Interviewer: A leucine beside a glycine in a helix marks this site on a SAP domain-containing protein from a Euryarchaeota archaeon.

The target is: MSLASLLETHVKKDDLLKVNKGLGIQARGTKAELTKALLAVTDSSPTRTLTLFNKEVLQQICRKIGSSPTGTKEQLIKRIYSKELRPRK

The starting nanobody, numbered sequentially along its chain, is: QVQLVESGGGLVQPGGSLRLSCAASGSIFSNYPHGWYRQAPGKQRELVAHINSEGYTIYADSVKGRFTISRDNAKNTVYLQMNSLKPEDTAVYYCNERRFKDTYDDDALGGVKDSWGQGTQVTVSS

How do they meet?

Designer: CDR3 reaches that leucine, target Leu23, along with Arg48 and Leu52, while CDR1 and CDR2 cover the target from Ala37 to Ser44. Every structure and binding effect here is predicted by a model's assessment of the interface, not measured.

Interviewer: What happens with binder Thr57 to Ala, Arg98 to Trp and Gly111 to Leu?

Designer: That design is far inferior by the score, with no reliable pose. In CDR3, Arg98 originally hydrogen-bonds to the backbone of target Leu23, which a bulky indole may be unable to reproduce. The other two residues only graze the target.

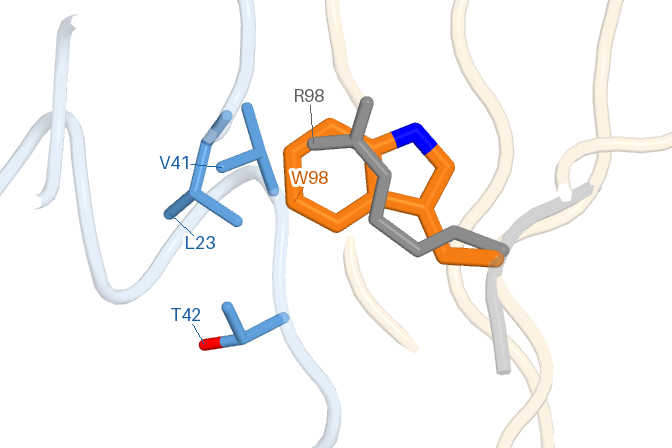
Arg98 to Trp near target Leu23, Val41 and Thr42, with old side chains gray, new ones orange and target residues blue. Only one of the repeated predictions is pictured each time, with dashes for its possible hydrogen bonds; the text goes by what most predictions agree on, which may be fewer bonds.

Interviewer: And Ala108 to Pro, Leu109 to Phe and Val112 to Ile, all in CDR3?

Designer: Far superior by the score, so this becomes the incumbent. Leu109 has no stable contact, whereas Phe lies against target Val19, Gly22, Leu23 and Leu52. Pro108 also reaches Leu52, and Ile112 keeps Leu23. Covering this nonpolar patch probably helps, though the swaps share the credit.

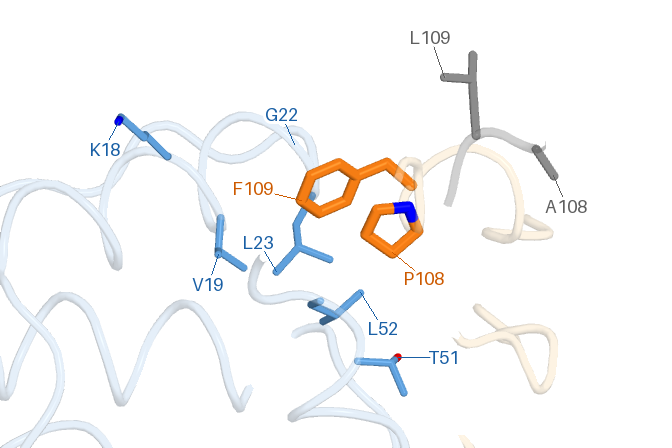
Leu109 to Phe and Ala108 to Pro beside target Val19, Gly22, Leu23 and Leu52.

Interviewer: What about Glu54 to Asp, Arg98 to Lys and Asp105 to Gly?

Designer: By the score it is far inferior, and its placement is uncertain. Lys keeps the charge but lacks the guanidinium that may suit target Leu23's backbone. Gly could also loosen CDR3 where Asp105's backbone bonds to target Lys73.

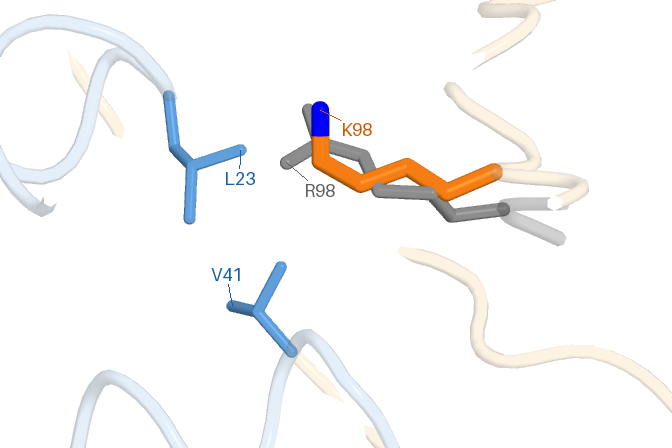
Arg98 to Lys near target Leu23 and Val41.

Interviewer: Asn52 to Tyr, Phe100 to Tyr and Tyr104 to Gln?

Designer: Far inferior by the score, without a dependable pose. In the incumbent, CDR2's Asn52 bonds to target Leu39's backbone, and CDR3's Phe100 sits among target Leu23, Val41, Thr42, Arg48 and Leu52. Either spot may be too snug for Tyr.

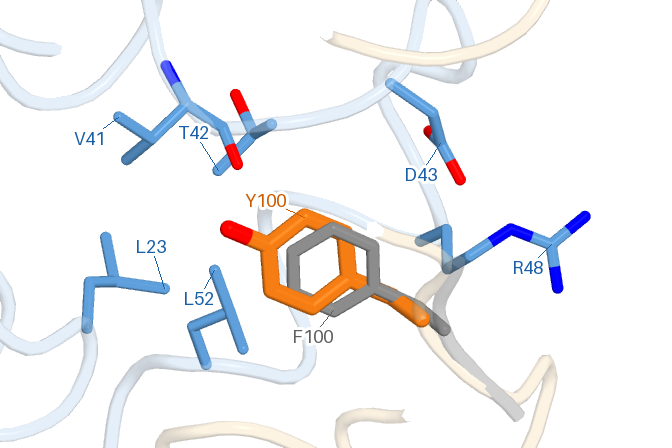
Phe100 to Tyr among target Leu23, Val41, Arg48 and Leu52.

Interviewer: How do Glu54 to Ala, Phe109 to Val and Ile112 to Val fare?

Designer: The score rates them far inferior. Val109 retains only target Gly22 from the ring's patch, and binder Phe100 loses target Leu23. Contacts at 54 and 112 persist, so I suspect the missing ring.

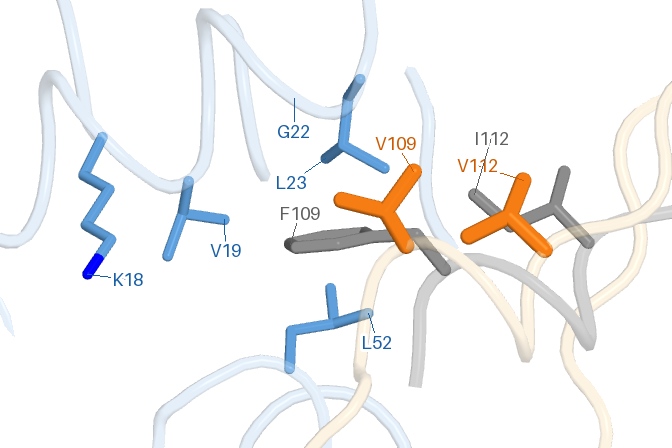
Phe109 to Val and Ile112 to Val near target Gly22 and Leu23.

Interviewer: Ser53 to Leu, Thr57 to Val and Phe109 to Ala?

Designer: This design is far inferior by the score. In CDR2, Leu53 gains target Asp43 and Val57 stays peripheral. Ala109 makes no lasting contact, presumably being too short to reach the nonpolar patch.

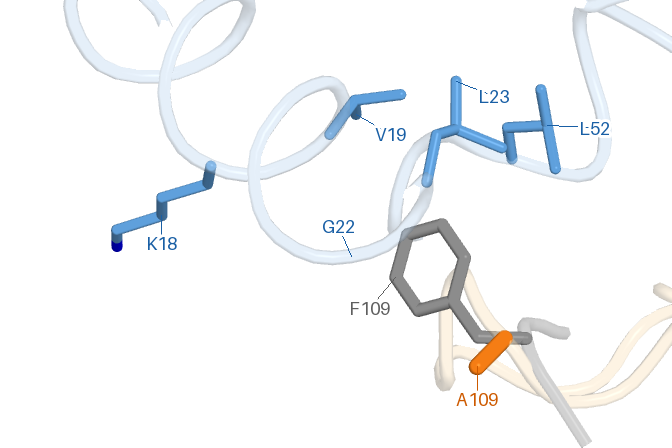
Phe109 to Ala opposite target Val19, Leu23 and Leu52.

Interviewer: Suppose we take Tyr56 to Phe, Arg98 to Met and Phe109 to Met?

Designer: The result is far inferior by the score, with no trustworthy pose. Met98 cannot donate Arg's side-chain hydrogen bond, Met109 lacks a flat ring, and CDR2's Tyr56, which rests on target Lys36, Leu39 and Ala40, loses its hydroxyl. Any could matter.

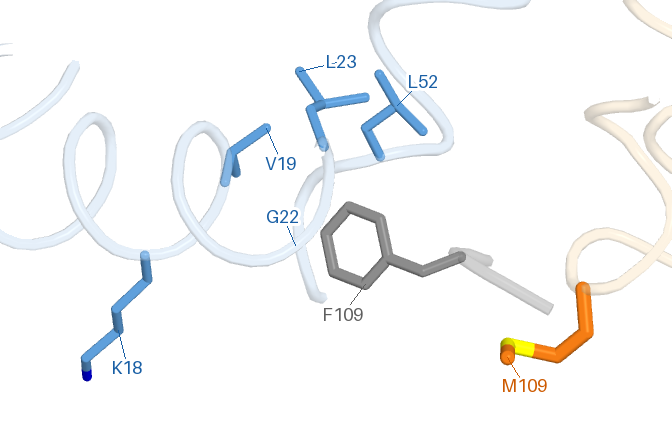
Phe109 to Met near target Val19, Gly22, Leu23 and Leu52.

Interviewer: Asn31 to Asp, Tyr56 to Trp and Ile58 to Trp?

Designer: Inferior by the score. Trp56 adds target Ala4 to its contacts, while Trp58 trades target Ala40 for Ile25. The extra bulk may fit poorly, or CDR1's Asp31 may be unwelcome near target Asp43's like charge.

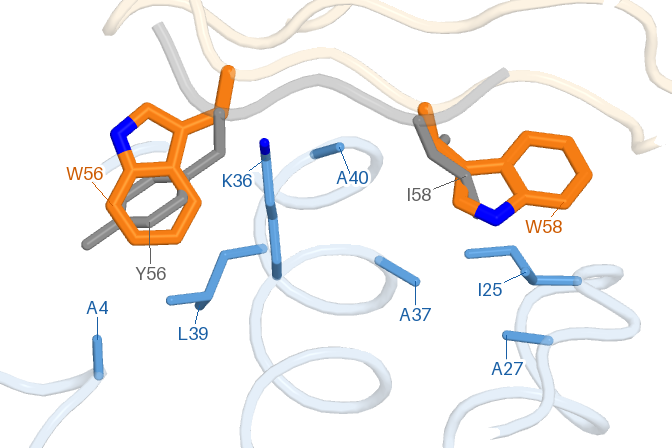
Tyr56 to Trp and Ile58 to Trp around target Ala4, Ile25, Ala37 and Ala40.

Interviewer: What do Pro33 to Val, Thr57 to Ser and Arg98 to Lys give?

Designer: A far inferior design, by the score. Lys98 touches target Val41 instead of bonding to Leu23, and Val33 in CDR1 loses target Thr42. Binder His50 and Asn52 lose their bonds to the backbone of target Ala40 and Leu39. Ser53 gains bonds to target Asp43, apparently without compensating.

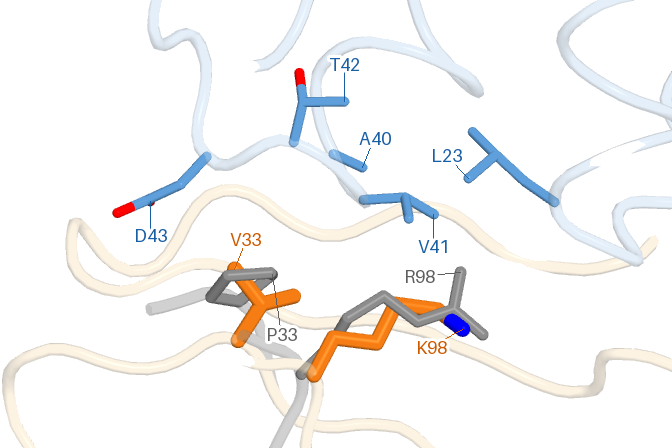
Pro33 to Val and Arg98 to Lys near target Leu23, Val41 and Thr42.

Interviewer: Pro33 to Ser, Ile58 to Leu and Asp102 to Glu?

Designer: Level by the score, so the incumbent stays. Ser33 keeps only target Val41, and Leu58 exchanges target Ala40 for Ile25. In CDR3, Glu102 replaces a salt bridge to target Arg48 with packing and a hydrogen bond to Thr47. These positions seem adaptable.

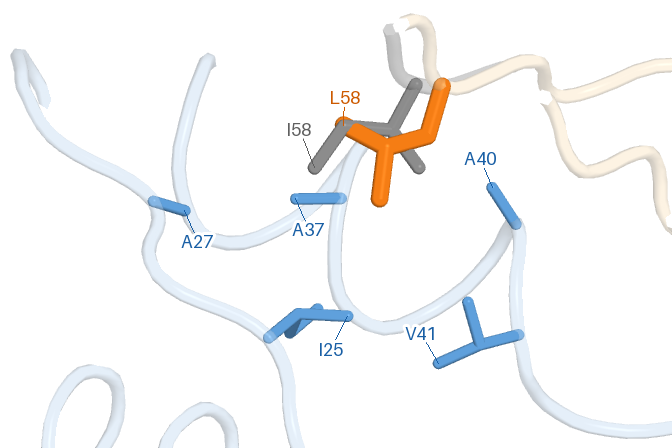
Ile58 to Leu beside target Ile25, Ala37 and Ala40.

Interviewer: His34 to Tyr, Thr103 to Phe and Asp114 to Asn?

Designer: The score is essentially unchanged, and the incumbent remains. Positions 34 and 114 stay off the interface, while Phe103 merely brushes target Thr51 and Lys73. A ring with little to cover probably adds little.

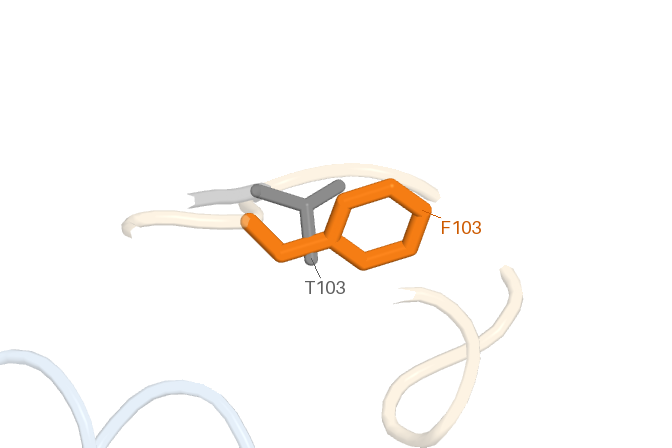
Thr103 to Phe, with no target residue near enough to draw.

Interviewer: Asn31 to His, His50 to Asp and Asp105 to Lys?

Designer: Far inferior by the score, and no convincing pose emerges. CDR2's His50 bonds to target Ala40's backbone and leans on Val41. A carboxylate would likely suit neither a backbone carbonyl nor a nonpolar neighbor, though the charge reversal at 105 may contribute.

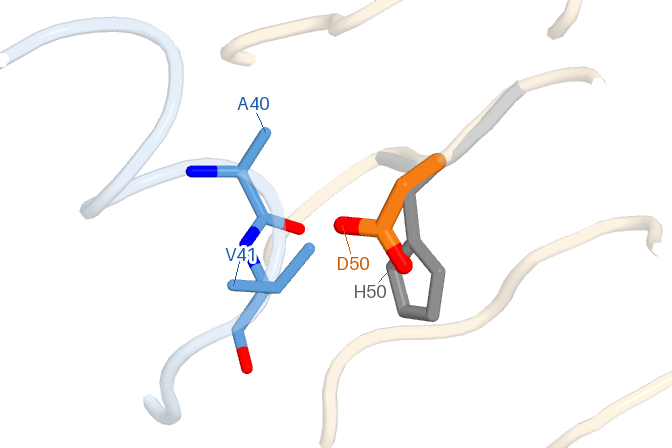
His50 to Asp next to target Ala40 and Val41.

Interviewer: Pro33 to Asp, Tyr56 to Thr and Phe109 to Lys?

Designer: By the score, far inferior. The pose changes, and Thr56 and Lys109 both lose hold of the target. Asp33 forms a salt bridge with target Arg48 but lies near Asp43's negative charge. Losing both rings plausibly outweighs that bridge.

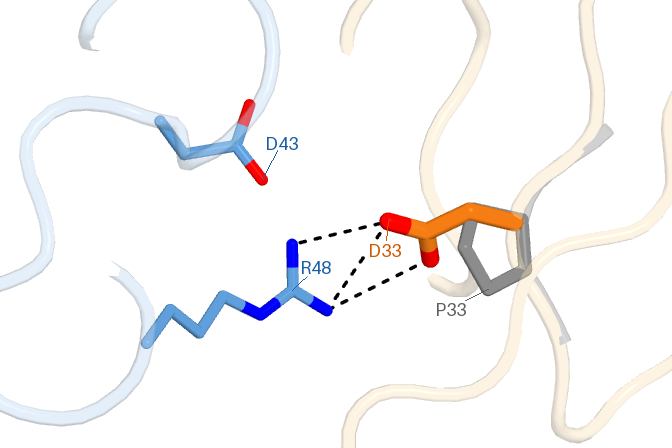
Pro33 to Asp near target Asp43 and Arg48.

Interviewer: Asp102 to Trp, Pro108 to Thr and Ile112 to His?

Designer: This one is inferior by the score. Trp102 packs against target Arg48 and Thr51 in place of the salt bridge, Thr108 loses target Leu52, and His112 keeps Leu23. More polar side chains around the nonpolar patch may be the cost, despite binder Asp106 gaining a bridge to target Lys55.

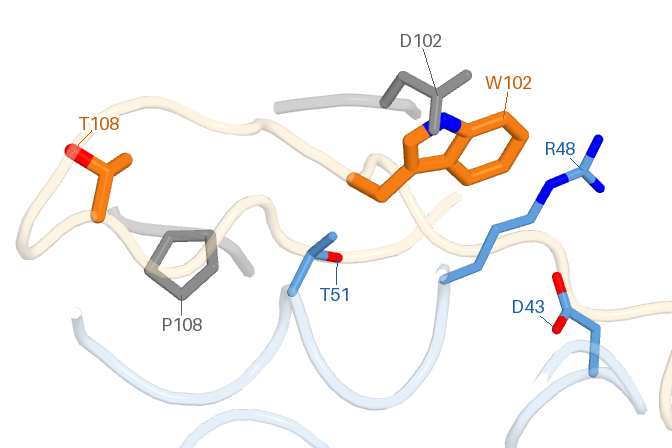
Asp102 to Trp and Pro108 to Thr near target Arg48 and Thr51.

Interviewer: Thr103 to Glu, Tyr104 to Phe and Phe109 to Tyr?

Designer: The score makes it far inferior, with the pose unresolved. Tyr104, which contacts target Thr51, Lys73, Glu74 and Ile77, loses a hydroxyl, while position 109 gains one that may sit badly on the nonpolar patch. Glu103's new charge is another possible cause.

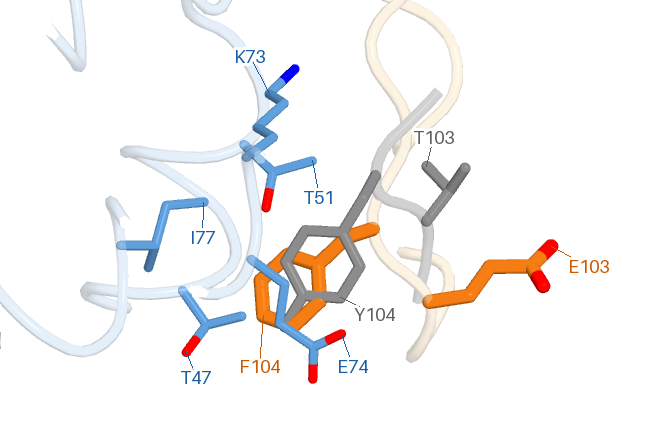
Tyr104 to Phe and Thr103 to Glu near target Thr51, Lys73, Glu74 and Ile77.

Interviewer: Asn31 to Ile, Asp102 to Pro and Tyr104 to Asn?

Designer: Superior by the score, making it the new incumbent. Ile31 only skims target Asp43 and Ser44, Pro102 gives up the Arg48 salt bridge, and Asn104 drops all of Tyr's contacts. The contacts don't explain the gain, although proline might stiffen CDR3 favorably.

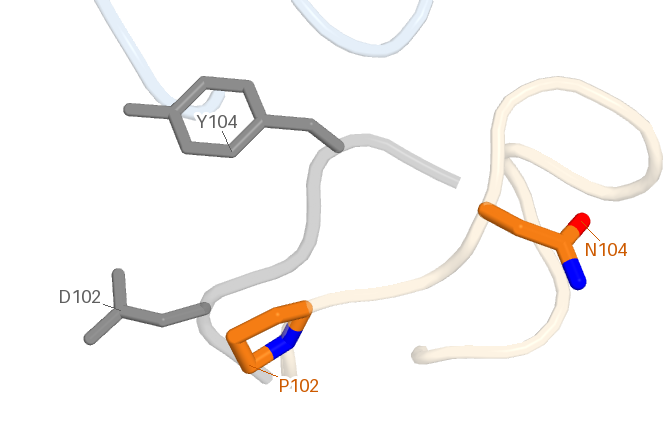
Tyr104 to Asn and Asp102 to Pro, with no target residue within drawing range.

Interviewer: His50 to Phe, Ile51 to Val and Pro108 to Asp?

Designer: Far inferior to that incumbent by the score. Phe50 keeps target Val41 but cannot bond to Ala40, Asp108 leaves target Leu52, and binder Phe100 loses target Leu23. Val51 sheds only a marginal contact. Both the lost bond and the thinner nonpolar cover probably count.

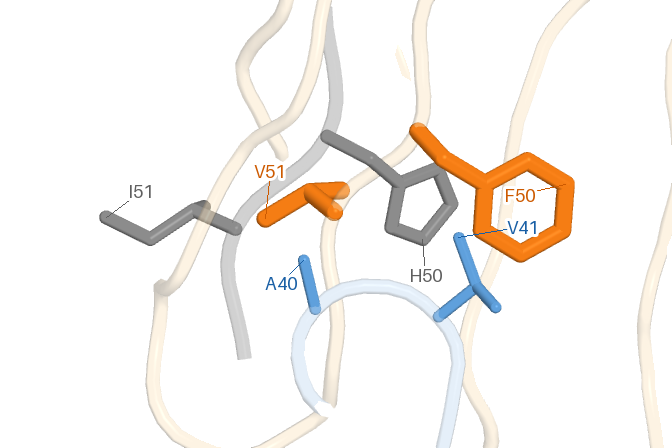
His50 to Phe and Ile51 to Val near target Ala40 and Val41.

Interviewer: Which design is best overall?

Designer: The one carrying Ile31, Pro102, Asn104, Pro108, Phe109 and Ile112. It is far superior to the start by the score, with a moderately confident predicted interface.

Its sequence is: QVQLVESGGGLVQPGGSLRLSCAASGSIFSIYPHGWYRQAPGKQRELVAHINSEGYTIYADSVKGRFTISRDNAKNTVYLQMNSLKPEDTAVYYCNERRFKPTNDDDPFGGIKDSWGQGTQVTVSS

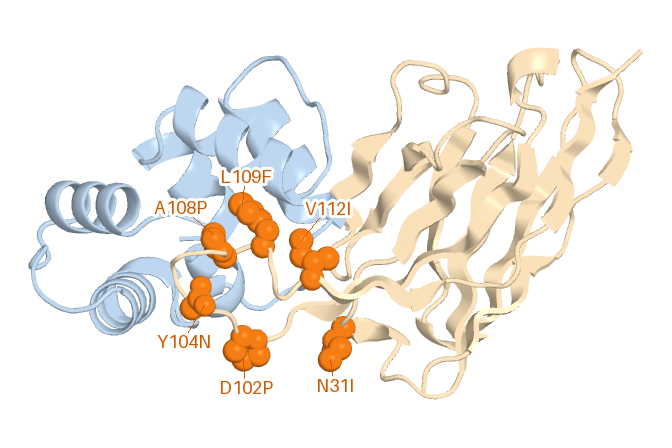
The final complex, with the target pale blue, the binder pale orange and changed side chains as orange spheres.

Interviewer: So what does this target want?

Designer: The predictions favor nonpolar cover over target Val19, Gly22, Leu23 and Leu52, supplied by binder Phe109, Phe100 and Pro108. They also favor hydrogen-bond donors for the target backbone: Arg98 for Leu23, His50 for Ala40 and Asn52 for Leu39. Binder Pro33, Tyr56 and Ile58 pack along the target from Lys36 to Asp43, and framework Asp61 pairs with target Arg28. The salt bridge from 102 and the ring at 104 appear dispensable.

Since swaps come in groups, individual blame is inferred. Still, the predictions argue against replacing those donors, against smaller or more polar residues at 109, against polar ones at 108, and against acidic side chains near target Asp43.